The target was a tetratricopeptide repeat family protein from an unclassified Synechococcus, possibly a single domain of it.

Target sequence: MLMAGCQSKQPPTPANTSTPLVSSCLGDFRMRDLELMFERCDEAIEQTPNQADLHRDRALVLTLRGDQAKACEDVEVALSLLKQSKQPVDPMLQHELQVRQSTCKQSRTMAESD

The starting design was a 67-residue minibinder: DEEEKIKEIIKEAYELSKGKITEEEVFSLYYSLYFALKPLPPFKNYKEFHNFAKKIAKKIFKEMKKQ

In silico complex, binder last:
């Protein structure tokens, strides 16, 4: 019995432009939709985990939700991905993440005692 | 305008945090929201934008603290 049965039911991936599947997973940016935006970013990251700008987007949503600790984790992941990238790094994205990282270090210092 | 939208988002985040967002966090949010909502960057020099965003964020933060 020839079993070709498990075709993974993947939708066709967009052609190979490495198109951000979600050039912004934020969508319609509304504060009332932060959970939807988070879920959208979470799914996009599962599909393209090495795309730094998606982690930047999820970090933004997490900060707006008041979950700065998790947002700062995504900031670090995004920065790490930029360091590993063999492609030219967008200097505006890198600078944005550095600004976010600086804010995270200050918040962490205030929240933690020695 | 997108500027007003950015200010509204930051104000709403400040209220949701119960006033726990600091001036530096307002600056960081403004920076990120600017590029999230304005697809064409008006600045080629990120240091120039940094200084602009810092001034705007300070103004936004002061207005939120007036409450």
């Amino acid at each position: 019995m020839l079993m070709a049965g498990c075709q993974s039911k993947q939708p066709p991936t967009p052609a190979n432009t490495s198109t951000p599947l979600v050039s912004s997973c934020l969508g319609d940016f509304r504060m009332r939709d932060l959970e939807l935006m988070f879920e959208r970013c979470d799914e996009a990251i599962e599909q393209t985990p090495n795309q730094a700008d998606l982690h930047r987007d999820r970090a933004l949503v997490l900060t707006l939700r008041g979950d700065q600790a998790k947002a700062c984790e995504d900031v670090e992941v995004a920065l790490s991905l930029l360091k590993q990238s063999k492609q030219p790094v967008d200097p505006m994205l890198q600078h944005e993440l550095q600004v976010r990282q600086s804010t995270c270090k200050q918040s962490r210092t205030m929240a933690e005692s020695d | 305008d997108e500027e007003e939208k950015i200010k509204e988002i930051i104000k709403e985040a400040y209220e949701l945090s119960k006033g726990k967002i600091t001036e530096e966090e307002v600056f960081s949010l403004y920076y990120s929201l600017y590029f999230a909502l304005k697809p064409l960057p008006p600045f080629k020099n990120y240091k120039e934008f940094h200084n602009f965003a810092k001034k705007i964020a300070k103004k936004i933060f002061k207005e939120m603290k007036k409450q």

The site on the target ran from a hydrophobic patch (loop residues Leu26, Phe29 and Met31, with helical Leu60 and Leu64) to a helix bearing Met92, His95, Glu96, Val99, Arg100, Thr103 and Gln106. The binder's second helix spanned both regions, assisted by its first and third. All structures and outcomes described here were computed, not measured.

The first variant, Ser28Ala + Tyr46Pro, was predicted to strengthen binding. In the binder's third helix, Pro46 kept the tyrosine's contacts with target Met92 and His95 and added Pro91, while Ala28 in the second helix only grazed the target's Thr103, where serine had rested. A compact nonpolar ring may suit the surface near target Pro91, although neither replacement was tested alone. Both were carried forward.

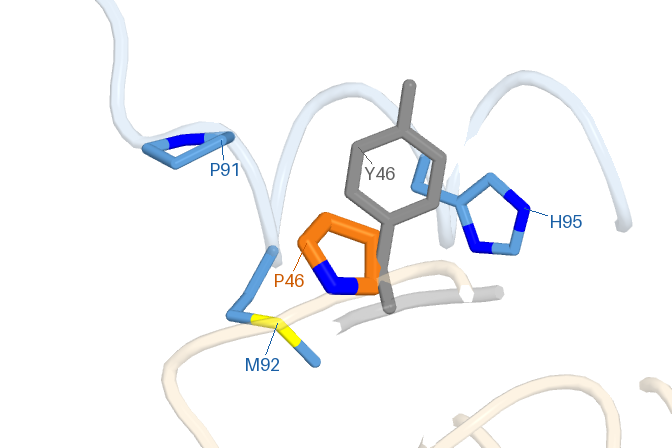
Tyr46Pro is shown with the old side chain in gray, the new one in orange, and target Pro91, Met92 and His95 in blue. Each close-up shows one of several predicted models, with close polar atoms joined by dashes; the discussion ignores those that don't recur across predictions.

Ala13Gln + Glu25Lys + Asn45Gln left computed binding about the same. Gln13 in the binder's first helix reached target Leu64, but binder Ile9 lost that contact, and Lys25 gave up the glutamate's packing against target Thr103. The first helix also lost a backbone hydrogen bond with target Phe29 and contact with target Met31. Gains and losses may have cancelled, and the variant was set aside.

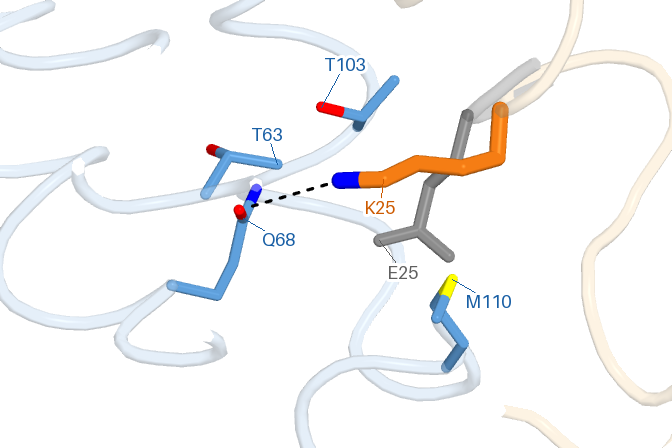
Glu25Lys is shown with target Thr63, Gln68, Thr103 and Met110.

With Glu24Asp + Leu29Ala + Phe35Ile, computed binding went down. All three lay in the second helix. Asp24 preserved a hydrogen bond to target Gln106, but Ala29 no longer reached target Leu64, and Ile35 lost the phenyl ring's contact with target Met92. Less hydrophobic burial at both parts of the site was a plausible cause.

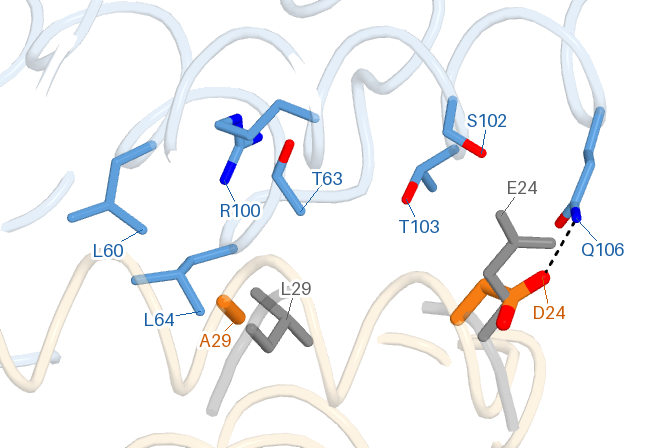
Glu24Asp + Leu29Ala is shown with target residues including Leu60, Leu64, Arg100 and Gln106.

Tyr31Pro + Lys44Gln was predicted to weaken binding greatly. Binder Tyr31 had lain across target Met92, His95, Glu96 and Val99, hydrogen-bonding to the histidine, whereas proline merely brushed Glu96. Proline also lacks a backbone amide hydrogen and may have distorted the middle of the second helix. The loop replacement at position 44 removed only a marginal contact with target Met92.

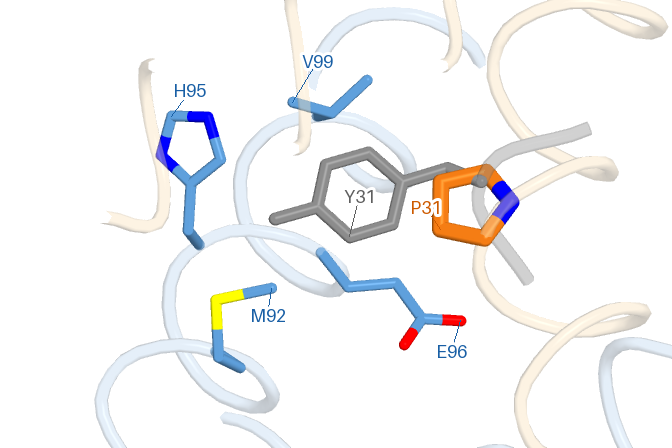
Tyr31Pro is shown beside target Met92, His95, Glu96 and Val99.

For Lys5His + Ala36Gly + Pro46Asp, computed binding fell sharply. His5 lost the lysine's hydrogen bond to the backbone of target Phe29. Asp46 kept target Met92 but lost Pro91 and His95, and the hydrogen bond from binder Tyr31 to His95 disappeared too. A carboxylate on a largely nonpolar surface and a flexible glycine within a helix could each have added to the cost.

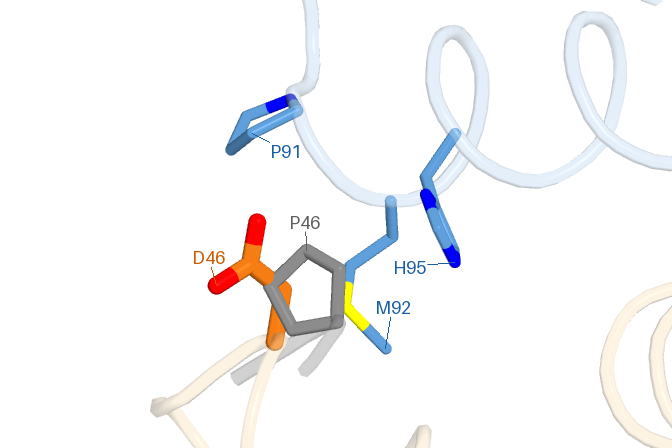
Pro46Asp is shown with target Pro91, Met92 and His95.

Phe27Lys + Leu37Ile + Asn45Gln was predicted to weaken binding. Ile37 still met target Phe29, and loop position 45 stayed at the fringe of target Met92. The clearest difference was at binder position 27, where phenylalanine had covered target Val99 and lysine scarcely reached it, suggesting a loss of useful nonpolar contact.

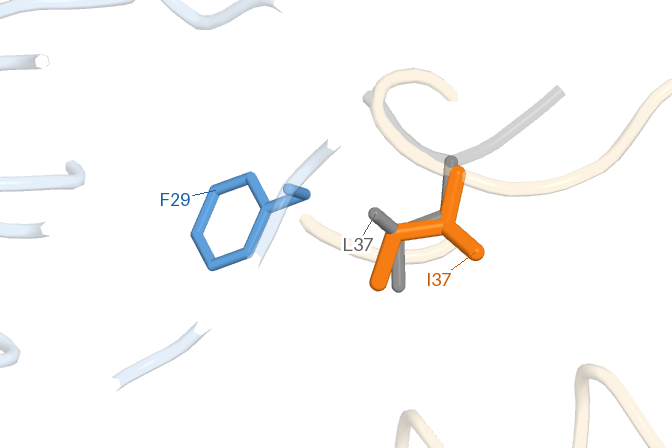
Leu37Ile is shown beside target Phe29, with the old binder laid onto the new pose.

Phe27Met + Phe35Ile made little difference to computed binding and was not kept. Methionine, flexible but nonpolar, maintained the contact with target Val99. Ile35 traded target Met92 for Glu96, and binder Leu29 gained target Thr63. Aromatic rings at these two positions therefore seemed dispensable when other packing took their place.

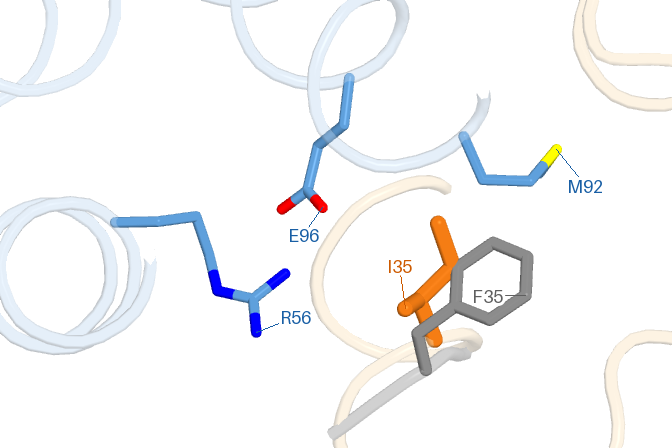
Phe35Ile is shown with target Arg56, Met92 and Glu96.

Ser17Gln + Tyr31Phe raised computed binding. Ser17 in the first helix had made no stable contact, but the longer glutamine hydrogen-bonded to the backbone of target Thr63 and Leu64 and lay against Gly66. Phe31 retained target Met92, His95 and Glu96, while losing Val99 and the hydrogen bond to His95. The new backbone bonds offered the likelier explanation, and the variant became the best design so far.

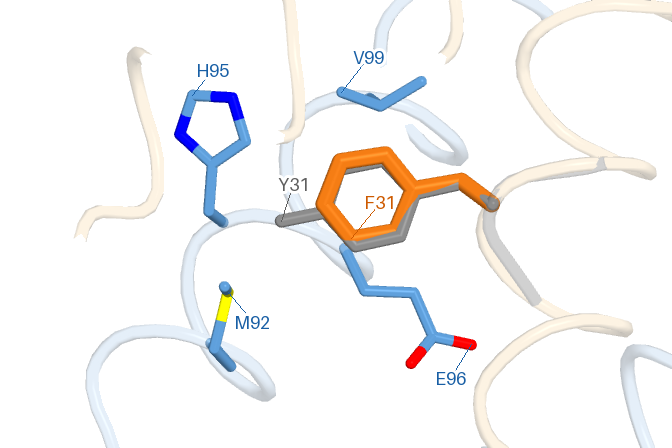
Tyr31Phe is shown against target Met92, His95, Glu96 and Val99.

After Glu24Asn + Leu37Phe, predicted binding was essentially unchanged. Asn24 formed a hydrogen bond with target Gln106, which the glutamate had simply rested against, and Phe37 met target Phe29 as leucine had. The larger ring found no additional partner, and neither replacement was retained.

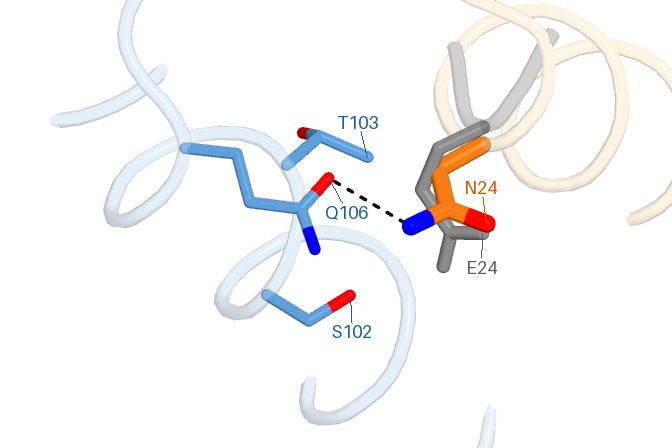
Glu24Asn is shown with target Ser102, Thr103 and Gln106.

Glu24Lys + Phe31Tyr also left computed binding level and was set aside. Lys24 lay along target Ser102 and Gln106, while Tyr31 recovered target Val99 and the hydrogen bond to His95. Binder Glu25 gained a salt bridge with target Arg108. These additions brought no net benefit, perhaps because polar groups must give up bonds with water to pair with each other.

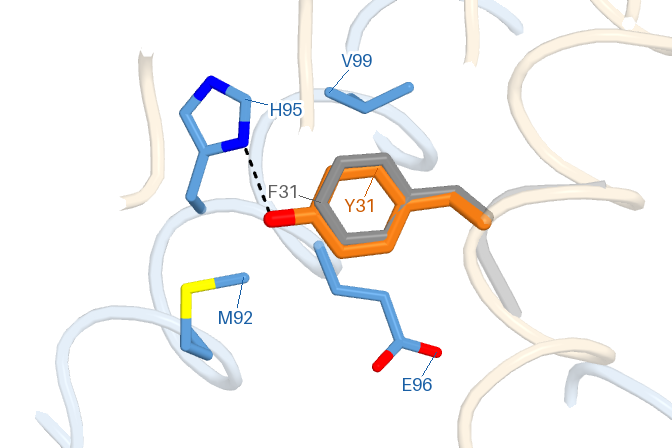
Phe31Tyr is shown with target Met92, His95, Glu96 and Val99.

Glu24Gln + Phe31Tyr + Ala36Leu + Leu37Phe was predicted neither to strengthen nor to weaken binding. Gln24 hydrogen-bonded to target Thr103, and Tyr31 bonded to target His95 and reached Val99 but lost Met92. Leu36 extended to target Leu26 and Phe29, the latter also touched by binder Phe37. The contacts did not explain the lack of gain, and the best design so far stood.

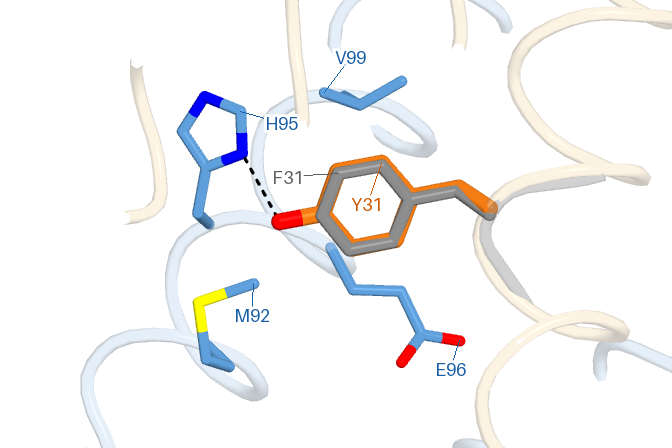
Phe31Tyr is shown in this variant beside target Met92, His95, Glu96 and Val99.

With Phe35Leu + Leu37Phe, computed binding again held steady. Leu35 kept target Met92 and added Glu96, Phe37 stayed on target Phe29, and binder Phe31 reached target Val99. Exchanging one sizeable hydrophobic side chain for another appeared to be tolerated here, but the pair was not adopted.

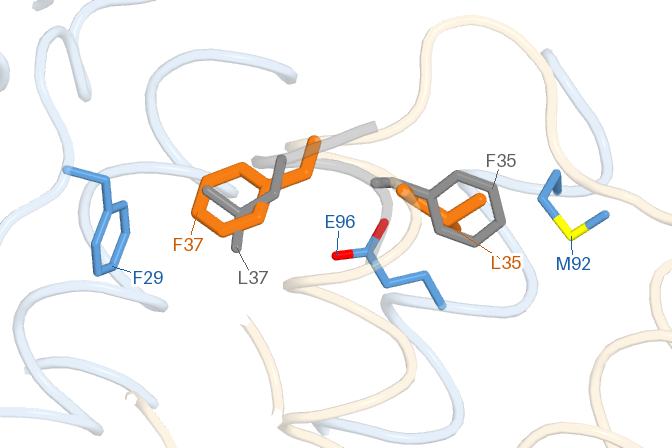
Phe35Leu + Leu37Phe is shown with target Phe29, Met92 and Glu96.

Gln17Ser + Thr22Val sent computed binding down. Returning to serine removed the hydrogen bonds to the backbone of target Thr63 and Leu64, along with the Gly66 contact. This supported the value of glutamine's reach, although Val22 in the binder's loop also lost a faint contact with target Gln106 and may have shared responsibility.

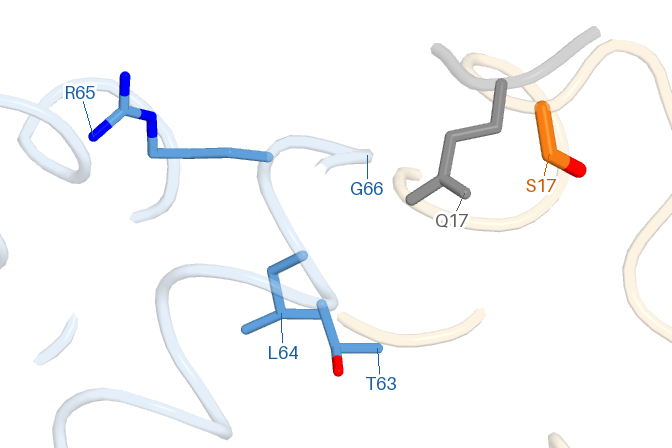
Gln17Ser is shown with target Thr63, Leu64, Arg65 and Gly66.

Lys5Leu + Phe27Val + Ala28Gln + Leu29Ile was predicted to weaken binding. The Leu5 side chain could not hydrogen-bond to the backbone of target Phe29, and the short Val27 lost target Val99. Gln28 picked up target Thr103 as binder Glu25 lost it, and Ile29 added target Leu60. The new packing apparently did not make up for the losses.

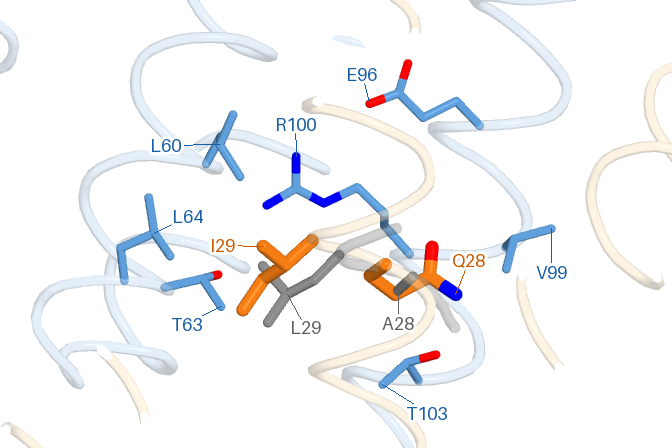
Ala28Gln + Leu29Ile is shown with target residues including Leu60, Thr63, Leu64, Arg100 and Thr103.

With Asp1Asn + Glu24Asn + Phe35Leu, computed binding went up, and all three were carried forward. The Asn24 amide hydrogen-bonded to both Ser102 and Gln106 of the target, Leu35 lay against target Met92 and Glu96, and position 1 remained off the interface. Glu24Asn and Phe35Leu had each been neutral alongside Leu37Phe, so the gain could not be assigned to one replacement.

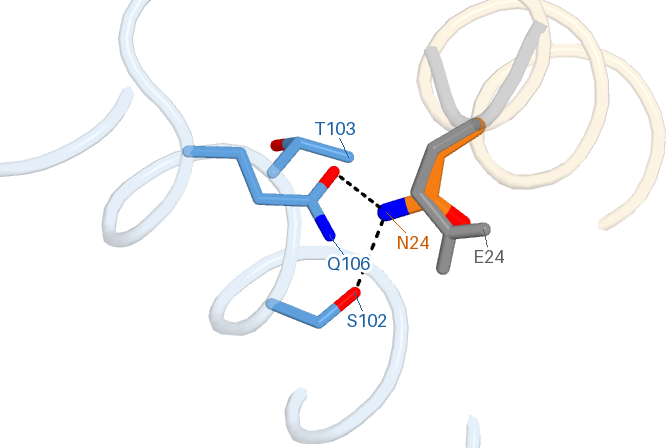
Glu24Asn is shown in this variant beside target Ser102, Thr103 and Gln106.

Glu48Asp + Phe49Leu, in the third helix, was predicted to strengthen binding and became the best design so far. Neither acid at position 48 had a lasting target contact, and Leu49 made less contact with target Met92 than phenylalanine had. Binder Ala13 settled against target Leu64, but the contacts gave no clear explanation for the improvement.

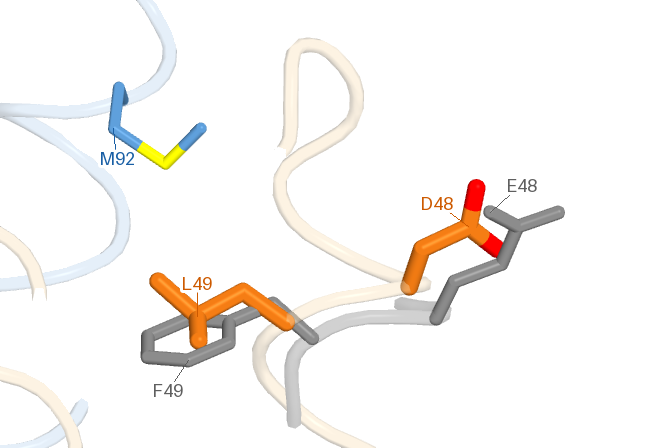
Glu48Asp + Phe49Leu is shown with target Met92.

Phe31Gln + Leu33Ala lowered computed binding. Gln31 kept only target Glu96, losing the ring's contacts with Met92 and His95, while Ala33 retained target Phe29 but not Leu60. Binder Asn24 also lost its hydrogen bond to target Ser102. Removing two large hydrophobic side chains probably loosened the fit of the second helix.

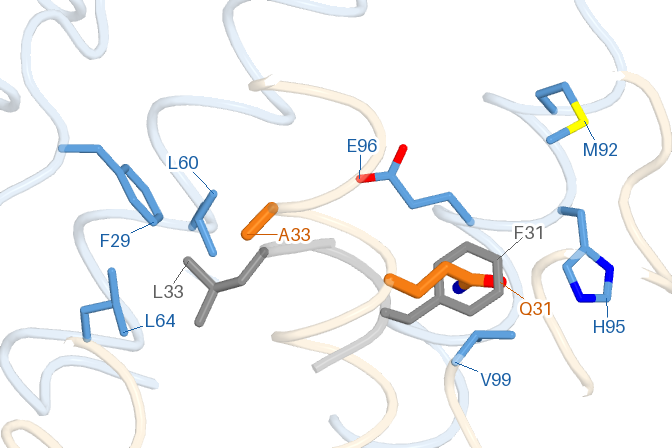
Phe31Gln + Leu33Ala is shown with target residues including Phe29, Leu60, Met92, His95 and Glu96.

For Glu12Asp + Leu35Lys, the prediction was weaker binding. Asp12 still touched target Met31. Lys35 kept the leucine's partners and formed a salt bridge with target Glu96, but its positive charge sat close to target Arg56. That repulsion, with the cost of partly burying a charge, may have outweighed the ion pair.

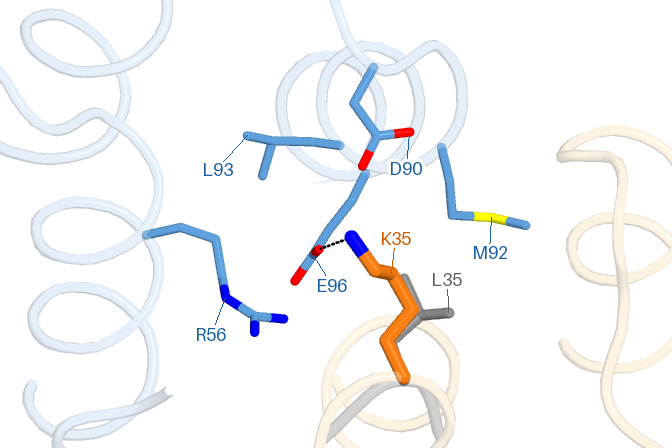
Leu35Lys is shown with target Arg56, Asp90, Met92, Leu93 and Glu96.

Ile9Val + Ile21Leu + Glu25Asp + Ala36Leu was predicted to strengthen binding and was kept. Val9 preserved contacts with target Phe29, Met31 and Leu64, and Leu36 filled out against target Leu26 and Phe29. However, Asp25 lost the salt bridge to target Arg108, loop residue Leu21 stayed clear of the target, and binder Ala13, Leu33 and Leu37 each lost some packing. Better coverage of the target's hydrophobic loop may have helped, but Ala36Leu had also appeared in a neutral variant and could not be credited alone.

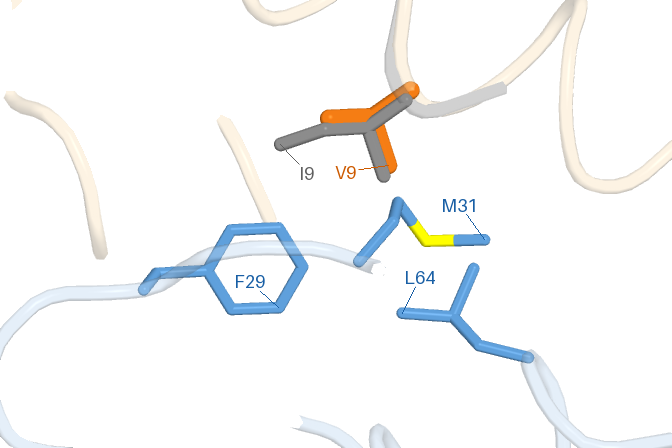
Ile9Val is shown with target Phe29, Met31 and Leu64.

This variant was the overall best, with a confidently modelled interface and far stronger predicted binding than the starting design. It carried Asp1Asn + Ile9Val + Ser17Gln + Ile21Leu + Glu24Asn + Glu25Asp + Ser28Ala + Tyr31Phe + Phe35Leu + Ala36Leu + Tyr46Pro + Glu48Asp + Phe49Leu.

Final sequence: NEEEKIKEVIKEAYELQKGKLTENDVFALYFSLYLLLKPLPPFKNPKDLHNFAKKIAKKIFKEMKKQ

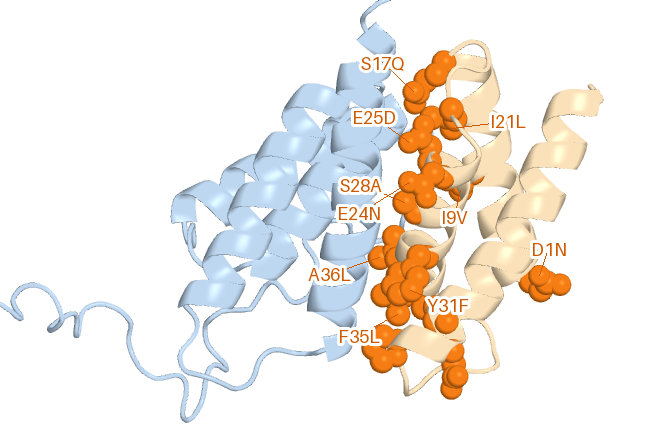
The whole final complex is shown with the target in pale blue, the binder in pale orange, and side chains that differ from the start as orange spheres.

Taken together, the predictions favored a binder with a largely nonpolar face on its second helix. Against the target surface from Pro91 to Val99, they favored phenylalanine or tyrosine at binder position 31, phenylalanine or methionine at 27, a hydrophobic residue such as leucine at 35, and proline at 46 in the third helix. Against the target's hydrophobic patch, they favored aliphatic side chains at binder positions 9, 29 and 33, with room for leucine at 36.

The favored polar contacts joined binder Lys5 and Gln17 to the target backbone and binder Asn24 to target Ser102, although position 24 tolerated several polar residues. Binder Ser32, never replaced, hydrogen-bonded to target Glu96 and Arg100. Because replacements always came in groups, these preferences remained inferences. With that caution, the predictions argued against proline at binder position 31, aspartate at 46, glycine at 36, lysine at 27 or 35, loss of the hydrogen-bonding reach at 5 or 17, and trimming the hydrophobic side chains at 27, 29 or 33 to small ones.